Substitutions in a minibinder against LptC

The target is the LPS export ABC transporter periplasmic protein LptC, from Thermoflavifilum.

Target sequence: MMLRVDQYMGLLAAGLVLCVNTGCVNKLEDIHALHAPFINVETADSVRILYSQNGRVRAEIQAPYLKHYQTDTPRVVMYGGLQAHFFNDSLQVESTLTAEKGVLYEENNRIAVEHHVVVMNVKGERLECDSLYWDPSRQIFVAPGRVKITTASQLIYGKGLEASADFTTYKVLQVENSQIMVNKSELPGS

Starting binder sequence: QRRRRPLPEPRPGDNVLRLFVNGRLVARAIKRDGDPPAYDFRDDEDAEFRERITRIFYRAFQQ

Modelled complex:
Amino acid sequence: MMLRVDQYMGLLAAGLVLCVNTGCVNKLEDIHALHAPFINVETADSVRILYSQNGRVRAEIQAPYLKHYQTDTPRVVMYGGLQAHFFNDSLQVESTLTAEKGVLYEENNRIAVEHHVVVMNVKGERLECDSLYWDPSRQIFVAPGRVKITTASQLIYGKGLEASADFTTYKVLQVENSQIMVNKSELPGS
Amino acid sequence: QRRRRPLPEPRPGDNVLRLFVNGRLVARAIKRDGDPPAYDFRDDEDAEFRERITRIFYRAFQQ
């Protein structure tokens, strides 16, 4: 049985004002809070969110399941294997992201993807990490932990990464190891 | 008719969010500069679902 508890997404700024007017707000909150601990959307097909701007798709995010938790860590979770596509102005896939889940943390409005995060960009560069979040004020992705980057010519290990939305530019904050990958066609005297 | 859900057409410059469940469009939000977001739901979605998805879309527009 699913217990449904209304989840307040931080800023009911109007909600804070309504809480000062306790009579009406309390009755509404009582009705919702008693019956709904989370929204549980579990499907075999997927939950898919599509974002468009100027009539053009910019992002497509999907997972088999979505849950909206109203517990000690209020959050919205897409899980069961998350896949995202981000598109350039020409509607071509600019980057692809997979992870075990995506989370919107409601207390600070932060969006993160977690566990076995893999990002591929249009250059074929591959980033692997445990956690990656979006920083909307800086318009960058941030990986705070260990990262592994694979390019056509390099394998880089580091701690901390900041990246552009298309992952074509990135900075590894602390490089720990790297190696050069070479194929036979690139060797001198071939 | 007032019983049909009004479906505002997106304009150039709009930001649009769409939620699909099992391949069906269940919710849409449109944000225009200077306006509050507008929300549209499939007729059979209950009020609690509408409220929760509205909050999720609002937070997404803050990104």

Every structure and binding outcome here is a computed prediction, not a measurement.

The first trial makes N15S and F20W in the binder's first strand. N15 hydrogen-bonds to target Y51 and Q53, while F20 lies against target R48 and L50. Together, the substitutions leave predicted affinity about the same, so the starting design remains the running best. The pose shifts, but both new residues keep those contacts, suggesting that serine can supply the hydrogen bonds and tryptophan the aromatic surface.

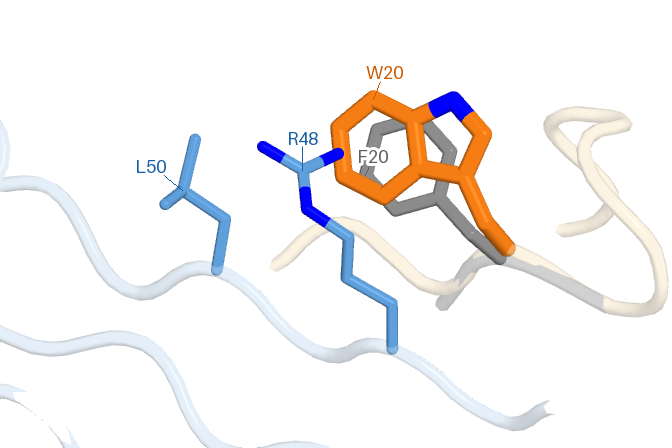
F20W beside target R48 and L50, with the old binder overlaid on the new pose, the old side chain gray, the new one orange and target residues blue. In every panel, a dashed line is a polar contact in that particular model; the discussion ignores those that don't recur across predictions.

Trial 2 combines N22R and E48D. Loop residue N22 touches target T43, D45 and S46, whereas helix residue E48 has no steady partner. This sequence is predicted to bind more tightly and becomes the running best, carrying both substitutions forward. R22 forms a salt bridge and a backbone hydrogen bond with target D45. These plausibly outweigh a bridge lost between binder R59 and target E106, though E48D may contribute.

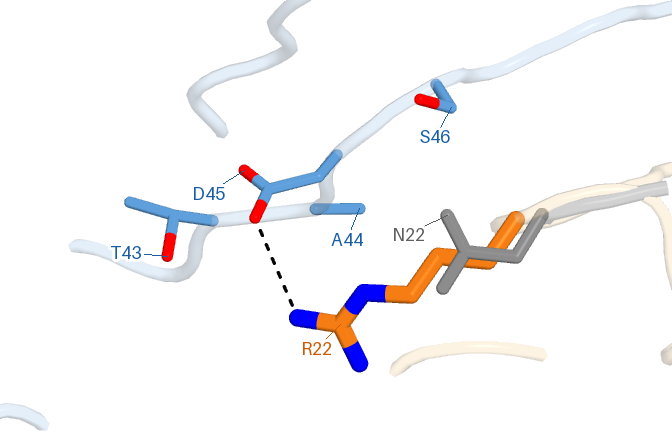
N22R beside target T43, A44, D45 and S46.

Trial 3 puts F49N and F57V in the helix. F49 covers target E42, T43, A44 and L66, and F57 meets target I49, L66, V76, M78 and L104. The variant's modelled grip is looser than before. Neither replacement holds a steady contact, probably because both are too small to span this largely hydrophobic surface.

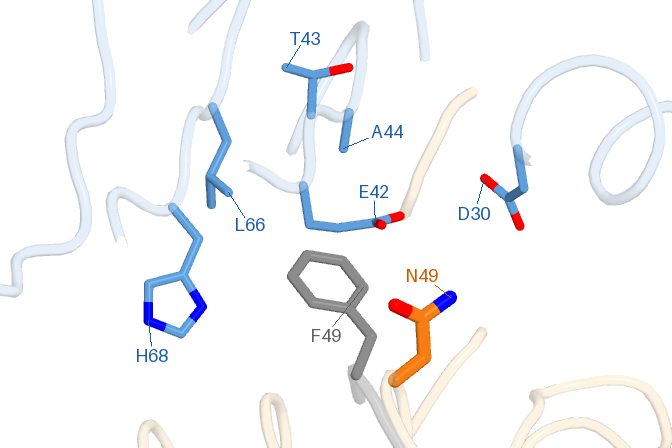
F49N with target E42, T43, A44 and L66.

Trial 4 pairs F20S with F61L. F20 rests on target R48, and helix residue F61 on target Y51, A59 and I61. I'd call the pair a heavy loser for predicted binding. S20 keeps only its backbone hydrogen bond, and L61 merely grazes target L11 in a shifted pose. Losing either ring's broad surface could be responsible.

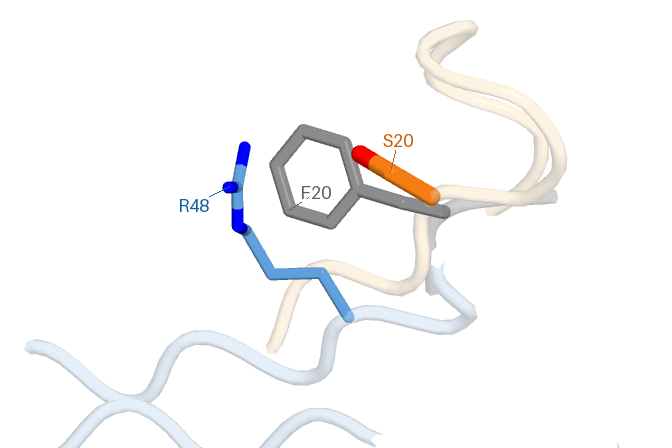
F20S beside target R48, with the old binder overlaid on the new pose.

Trial 5 makes L7P and I56V. Loop residue L7 has no lasting contact, while helix residue I56 sits among target H68, V76, L104 and E106. The substitutions compromise predicted affinity. P7 stays unengaged, and V56 meets target V17 instead of the former cluster, which valine may be too short to fill.

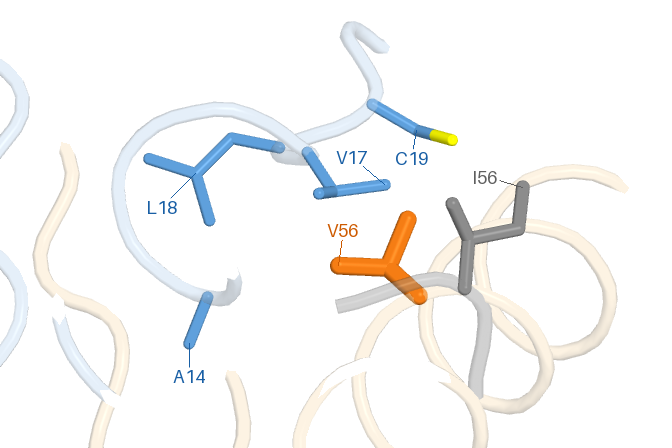
I56V with target A14, V17, L18 and C19, with the old binder overlaid on the new pose.

Trial 6 tries D14P and I56L. The loop backbone at D14 bonds to target N54 and G55, and I56 occupies the cluster around target V76. The sequence is predicted to bind more loosely. Proline, lacking an amide hydrogen, loses the bond to target G55, and leucine retains only target V76. Backbone pairing and side-chain shape may both matter.

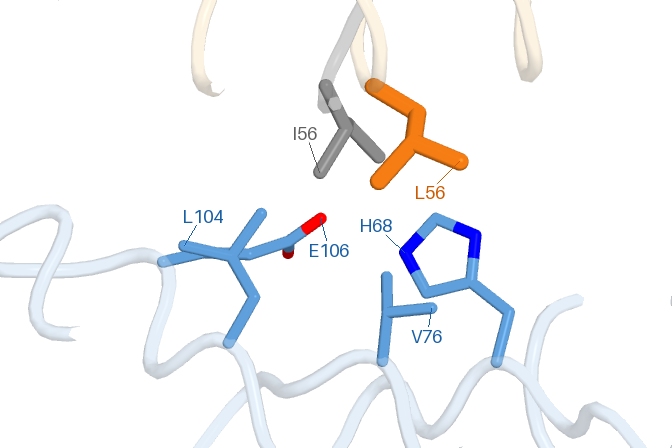
I56L with target H68, V76, L104 and E106.

Trial 7 joins F20W to F49H, replacing rings that touch target R48 and the patch around target A44, respectively. The computed grip is far looser, and no reliable pose emerges. Since F20W is tolerated in the first trial, suspicion falls on the smaller, more polar histidine, although the backgrounds differ.

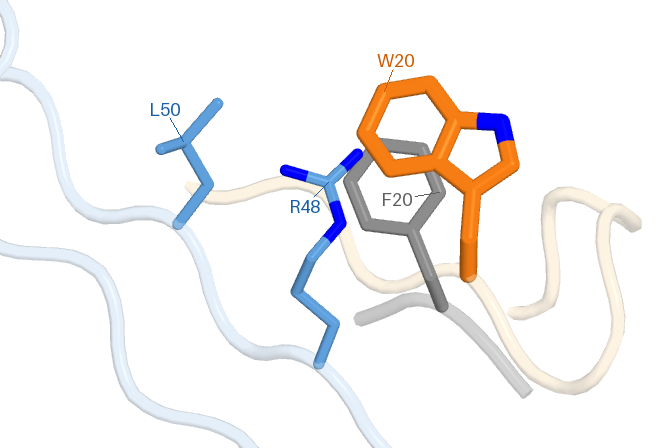
F20W with target R48 and L50, the variant overlaid on the earlier pose.

Trial 8 introduces V21H and R22T. V21 touches target A44 from the strand's end, and R22 pairs with target D45. I'd call this a major loss for predicted binding. The binder cannot be placed with confidence, so contacts offer no explanation, though threonine cannot form arginine's salt bridge.

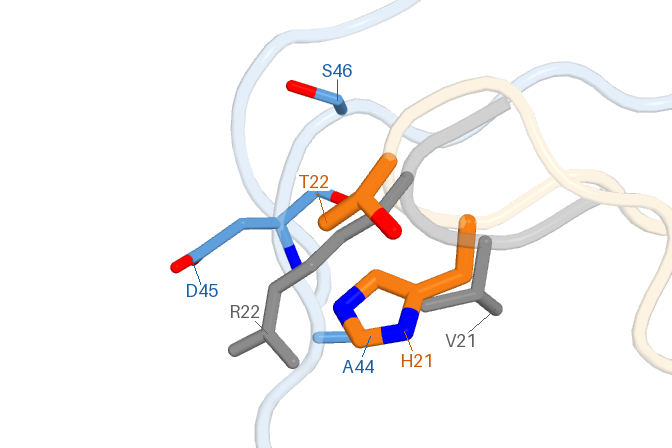
V21H and R22T with target A44, D45 and S46.

Trial 9 makes I56Y and A60M, a helical turn apart, where both original residues touch target L104. The pair lowers predicted affinity. Y56 hydrogen-bonds to target E106 but leaves target H68 and V76, M60 meets target I111, and binder Q63 loses target N109 and W134. The added bulk may displace the helix.

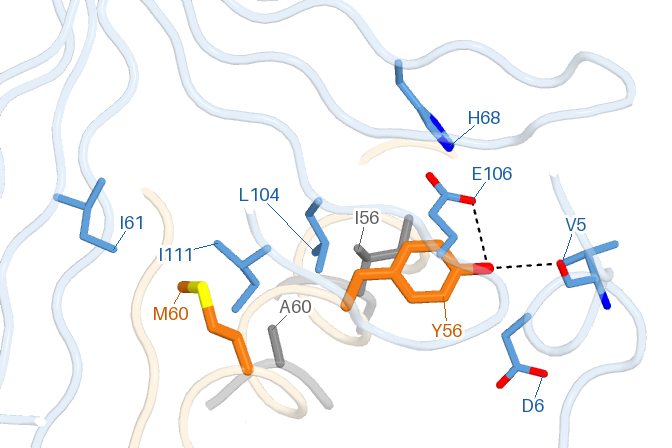
I56Y and A60M with target H68, L104, E106 and I111.

Trial 10 combines P12L and F61Y. Loop residue P12 shares a backbone hydrogen bond with target G55, and F61 nestles against target Y51, A59 and I61. This sequence is expected to bind much more loosely. L12 trades the bond for contact with target N54, while Y61 finds no steady partner. Its hydroxyl may suit that nonpolar site poorly.

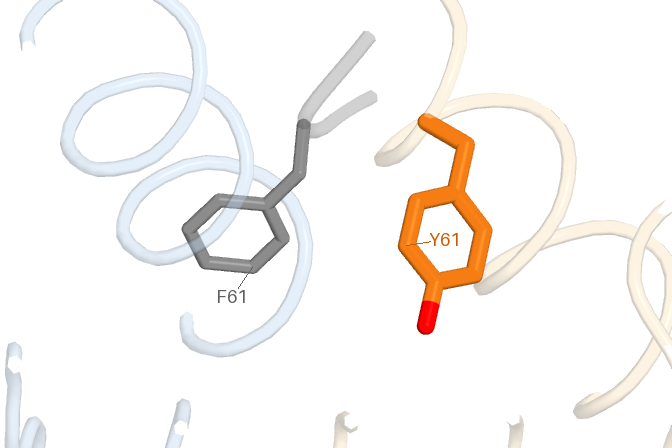
F61Y, with the old binder overlaid on the new pose and no target residue near enough to draw.

Trial 11 makes P12I and L17W. P12 bonds to target G55, and strand residue L17 lies on target I49 and Y51. The modelled grip is far looser. I12 only brushes target N54, and W17 keeps target Y51 alone, suggesting a disturbed loop, an oversized ring, or both.

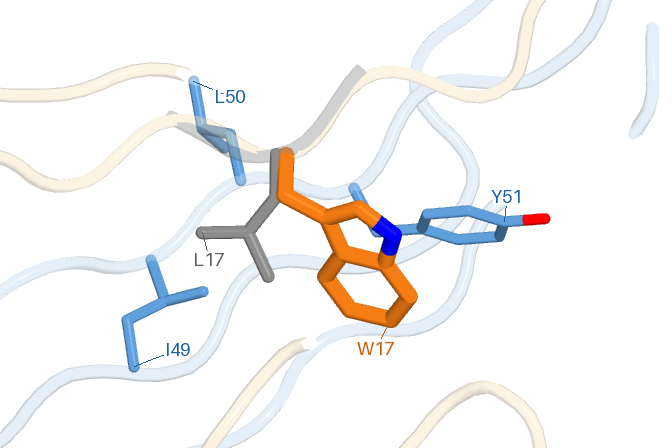
L17W with target I49, L50 and Y51.

Trial 12 tries F20E and R22N, at positions facing target R48 and D45, respectively. I'd call the combination a loser by a wide predicted margin. E20 gains a salt bridge to target R48 while N22 gives up the one to target D45. The new charge pair apparently cannot replace the ring and the arginine together.

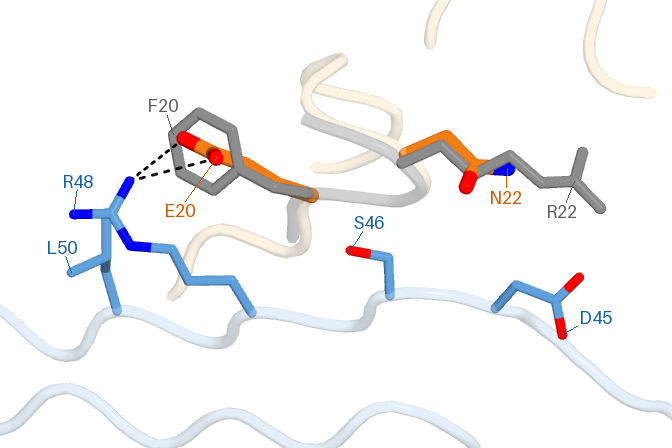
F20E and R22N with target D45, S46, R48 and L50.

Trial 13 brings V16F and R52N. V16 pairs its strand backbone with target S52, while helix residue R52 forms a salt bridge with target E42 and leans on target H68. Predicted affinity falls. F16 adds packing against target S52, but N52 scarcely reaches target H68 and Q70. The lost charge and reach may outweigh that addition.

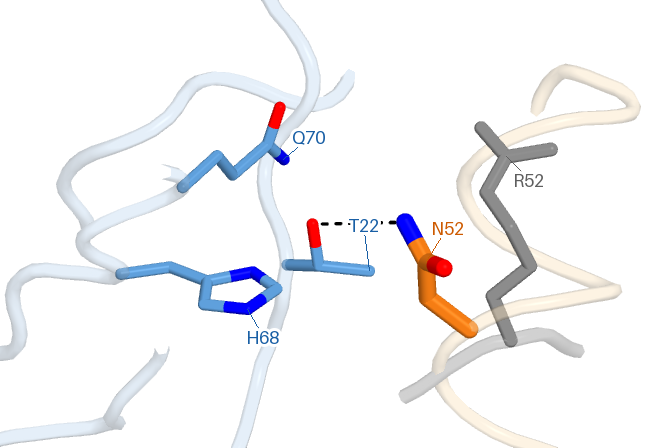
R52N with target T22, H68 and Q70, with the old binder overlaid on the new pose.

Trial 14 makes Y58F and Q62D. Helix residue Y58 has no steady contact, and Q62, just past the helix, hydrogen-bonds to target Y51. The sequence is predicted to bind more tightly and becomes the running best, with both substitutions kept. F58 and D62 both pack against target Y51, the hydrogen bond persists, and binder F61 gains target I111. Closer enclosure of the target tyrosine probably helps, though neither substitution is tested alone.

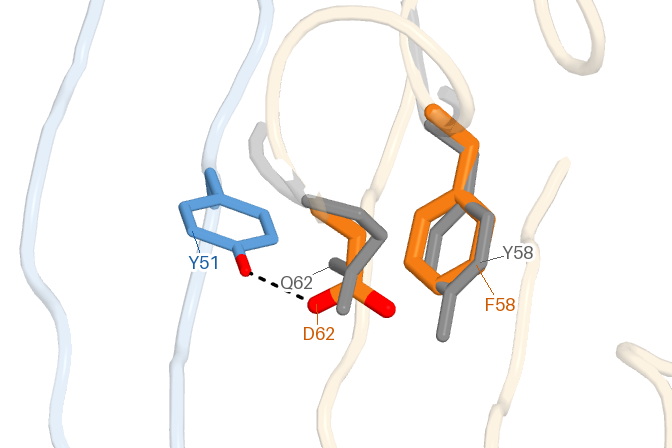
Y58F and Q62D beside target Y51.

Trial 15 pairs V21F with F49M. In the running best, V21 skims target D45 and S46, and F49 covers target E42, T43 and A44. The predicted grip is looser. F21 reaches target A44 and V47, while M49 touches target E42 and H68. A flexible methionine may be a poor stand-in for the flat ring.

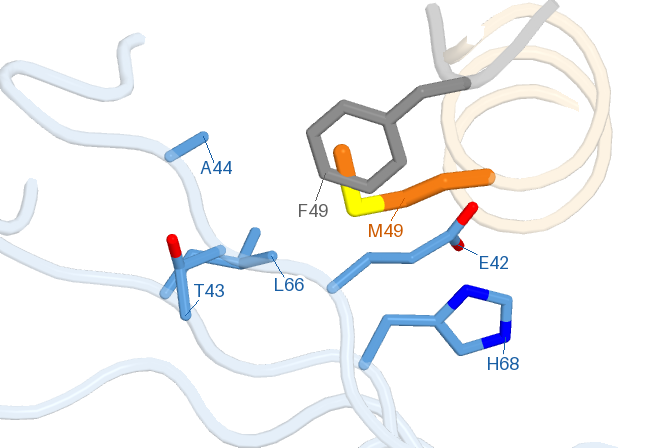
F49M with target E42, T43, A44 and H68.

Trial 16 introduces R18L and F20E, where the strand lies against target L50 and R48. I'd call these a large setback for predicted binding. Both contacts survive and E20 again forms a salt bridge with target R48, but binder L17 loses target I49, and binder F49 loses target E42 and T43. As in trial 12, the ring seems more valuable than a complementary charge.

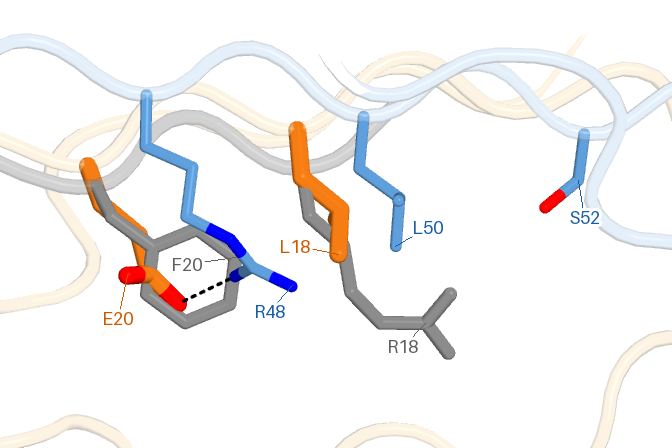
R18L and F20E with target R48, L50 and S52.

Trial 17 makes R18I and L19Y. R18 pairs with target L50, and L19 lightly touches target V47, R48 and I49. Computed affinity is severely compromised. With no dependable pose, the cause is unclear, although tyrosine might crowd the strand pairing.

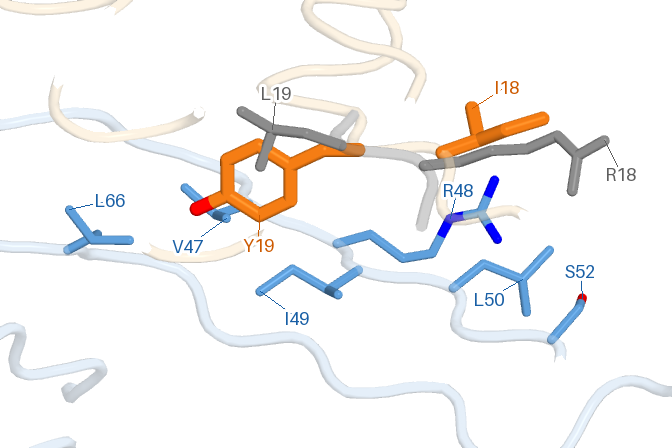
R18I and L19Y with target V47, R48, I49 and L50, the variant overlaid on the earlier pose.

Trial 18 combines V21K and R52F. V21 grazes target D45 and S46, and R52 engages target E42 and H68. The sequence is predicted to bind far more loosely. K21 makes only glancing contact, and F52 keeps target H68 without the salt bridge. That loss, and strand packing rearranged in a shifted pose, may both contribute.

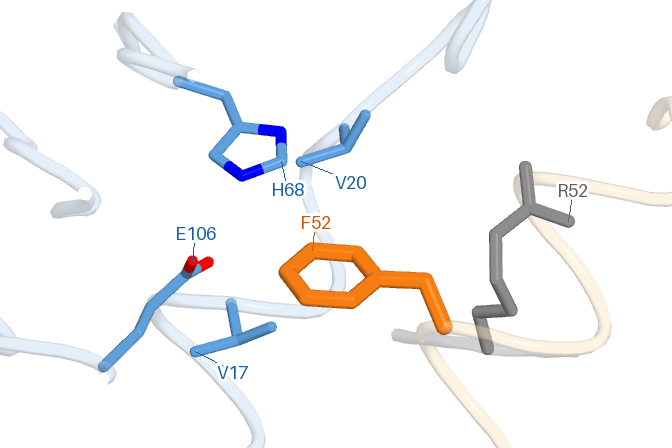
R52F with target V17, V20, H68 and E106, with the old binder overlaid on the new pose.

The overall best is the trial 14 design, carrying N22R, E48D, Y58F and Q62D. It is predicted to bind far better than the start, with a confidently modelled interface.

Final binder sequence: QRRRRPLPEPRPGDNVLRLFVRGRLVARAIKRDGDPPAYDFRDDEDADFRERITRIFFRAFDQ

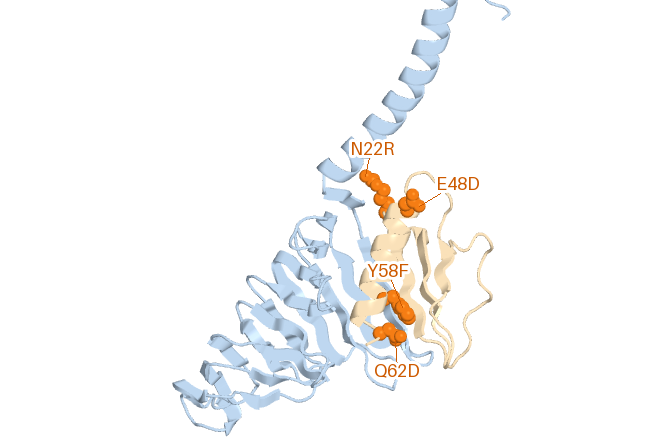
The final complex, with the target pale blue, the binder pale orange and side chains that differ from the start as orange spheres.

The predictions favor a binder whose strand and flanking loops, from P12 to R22, pair their backbone with the target between S46 and G55. They favor leucine at binder position 17, an aromatic ring at 20 over target R48, and arginine at 22 beside target D45. On the binder's helix, they favor phenylalanines at 49, 57 and 61, isoleucine at 56, and arginine at 52 near target E42, with binder F58 and D62 around target Y51.

They argue against shrinking those rings or making them polar, reshaping binder I56, replacing binder P12, enlarging binder L17, L19 or V21, and trading aromatic packing for a salt bridge. Because every trial changes two residues, each single-position preference remains an inference.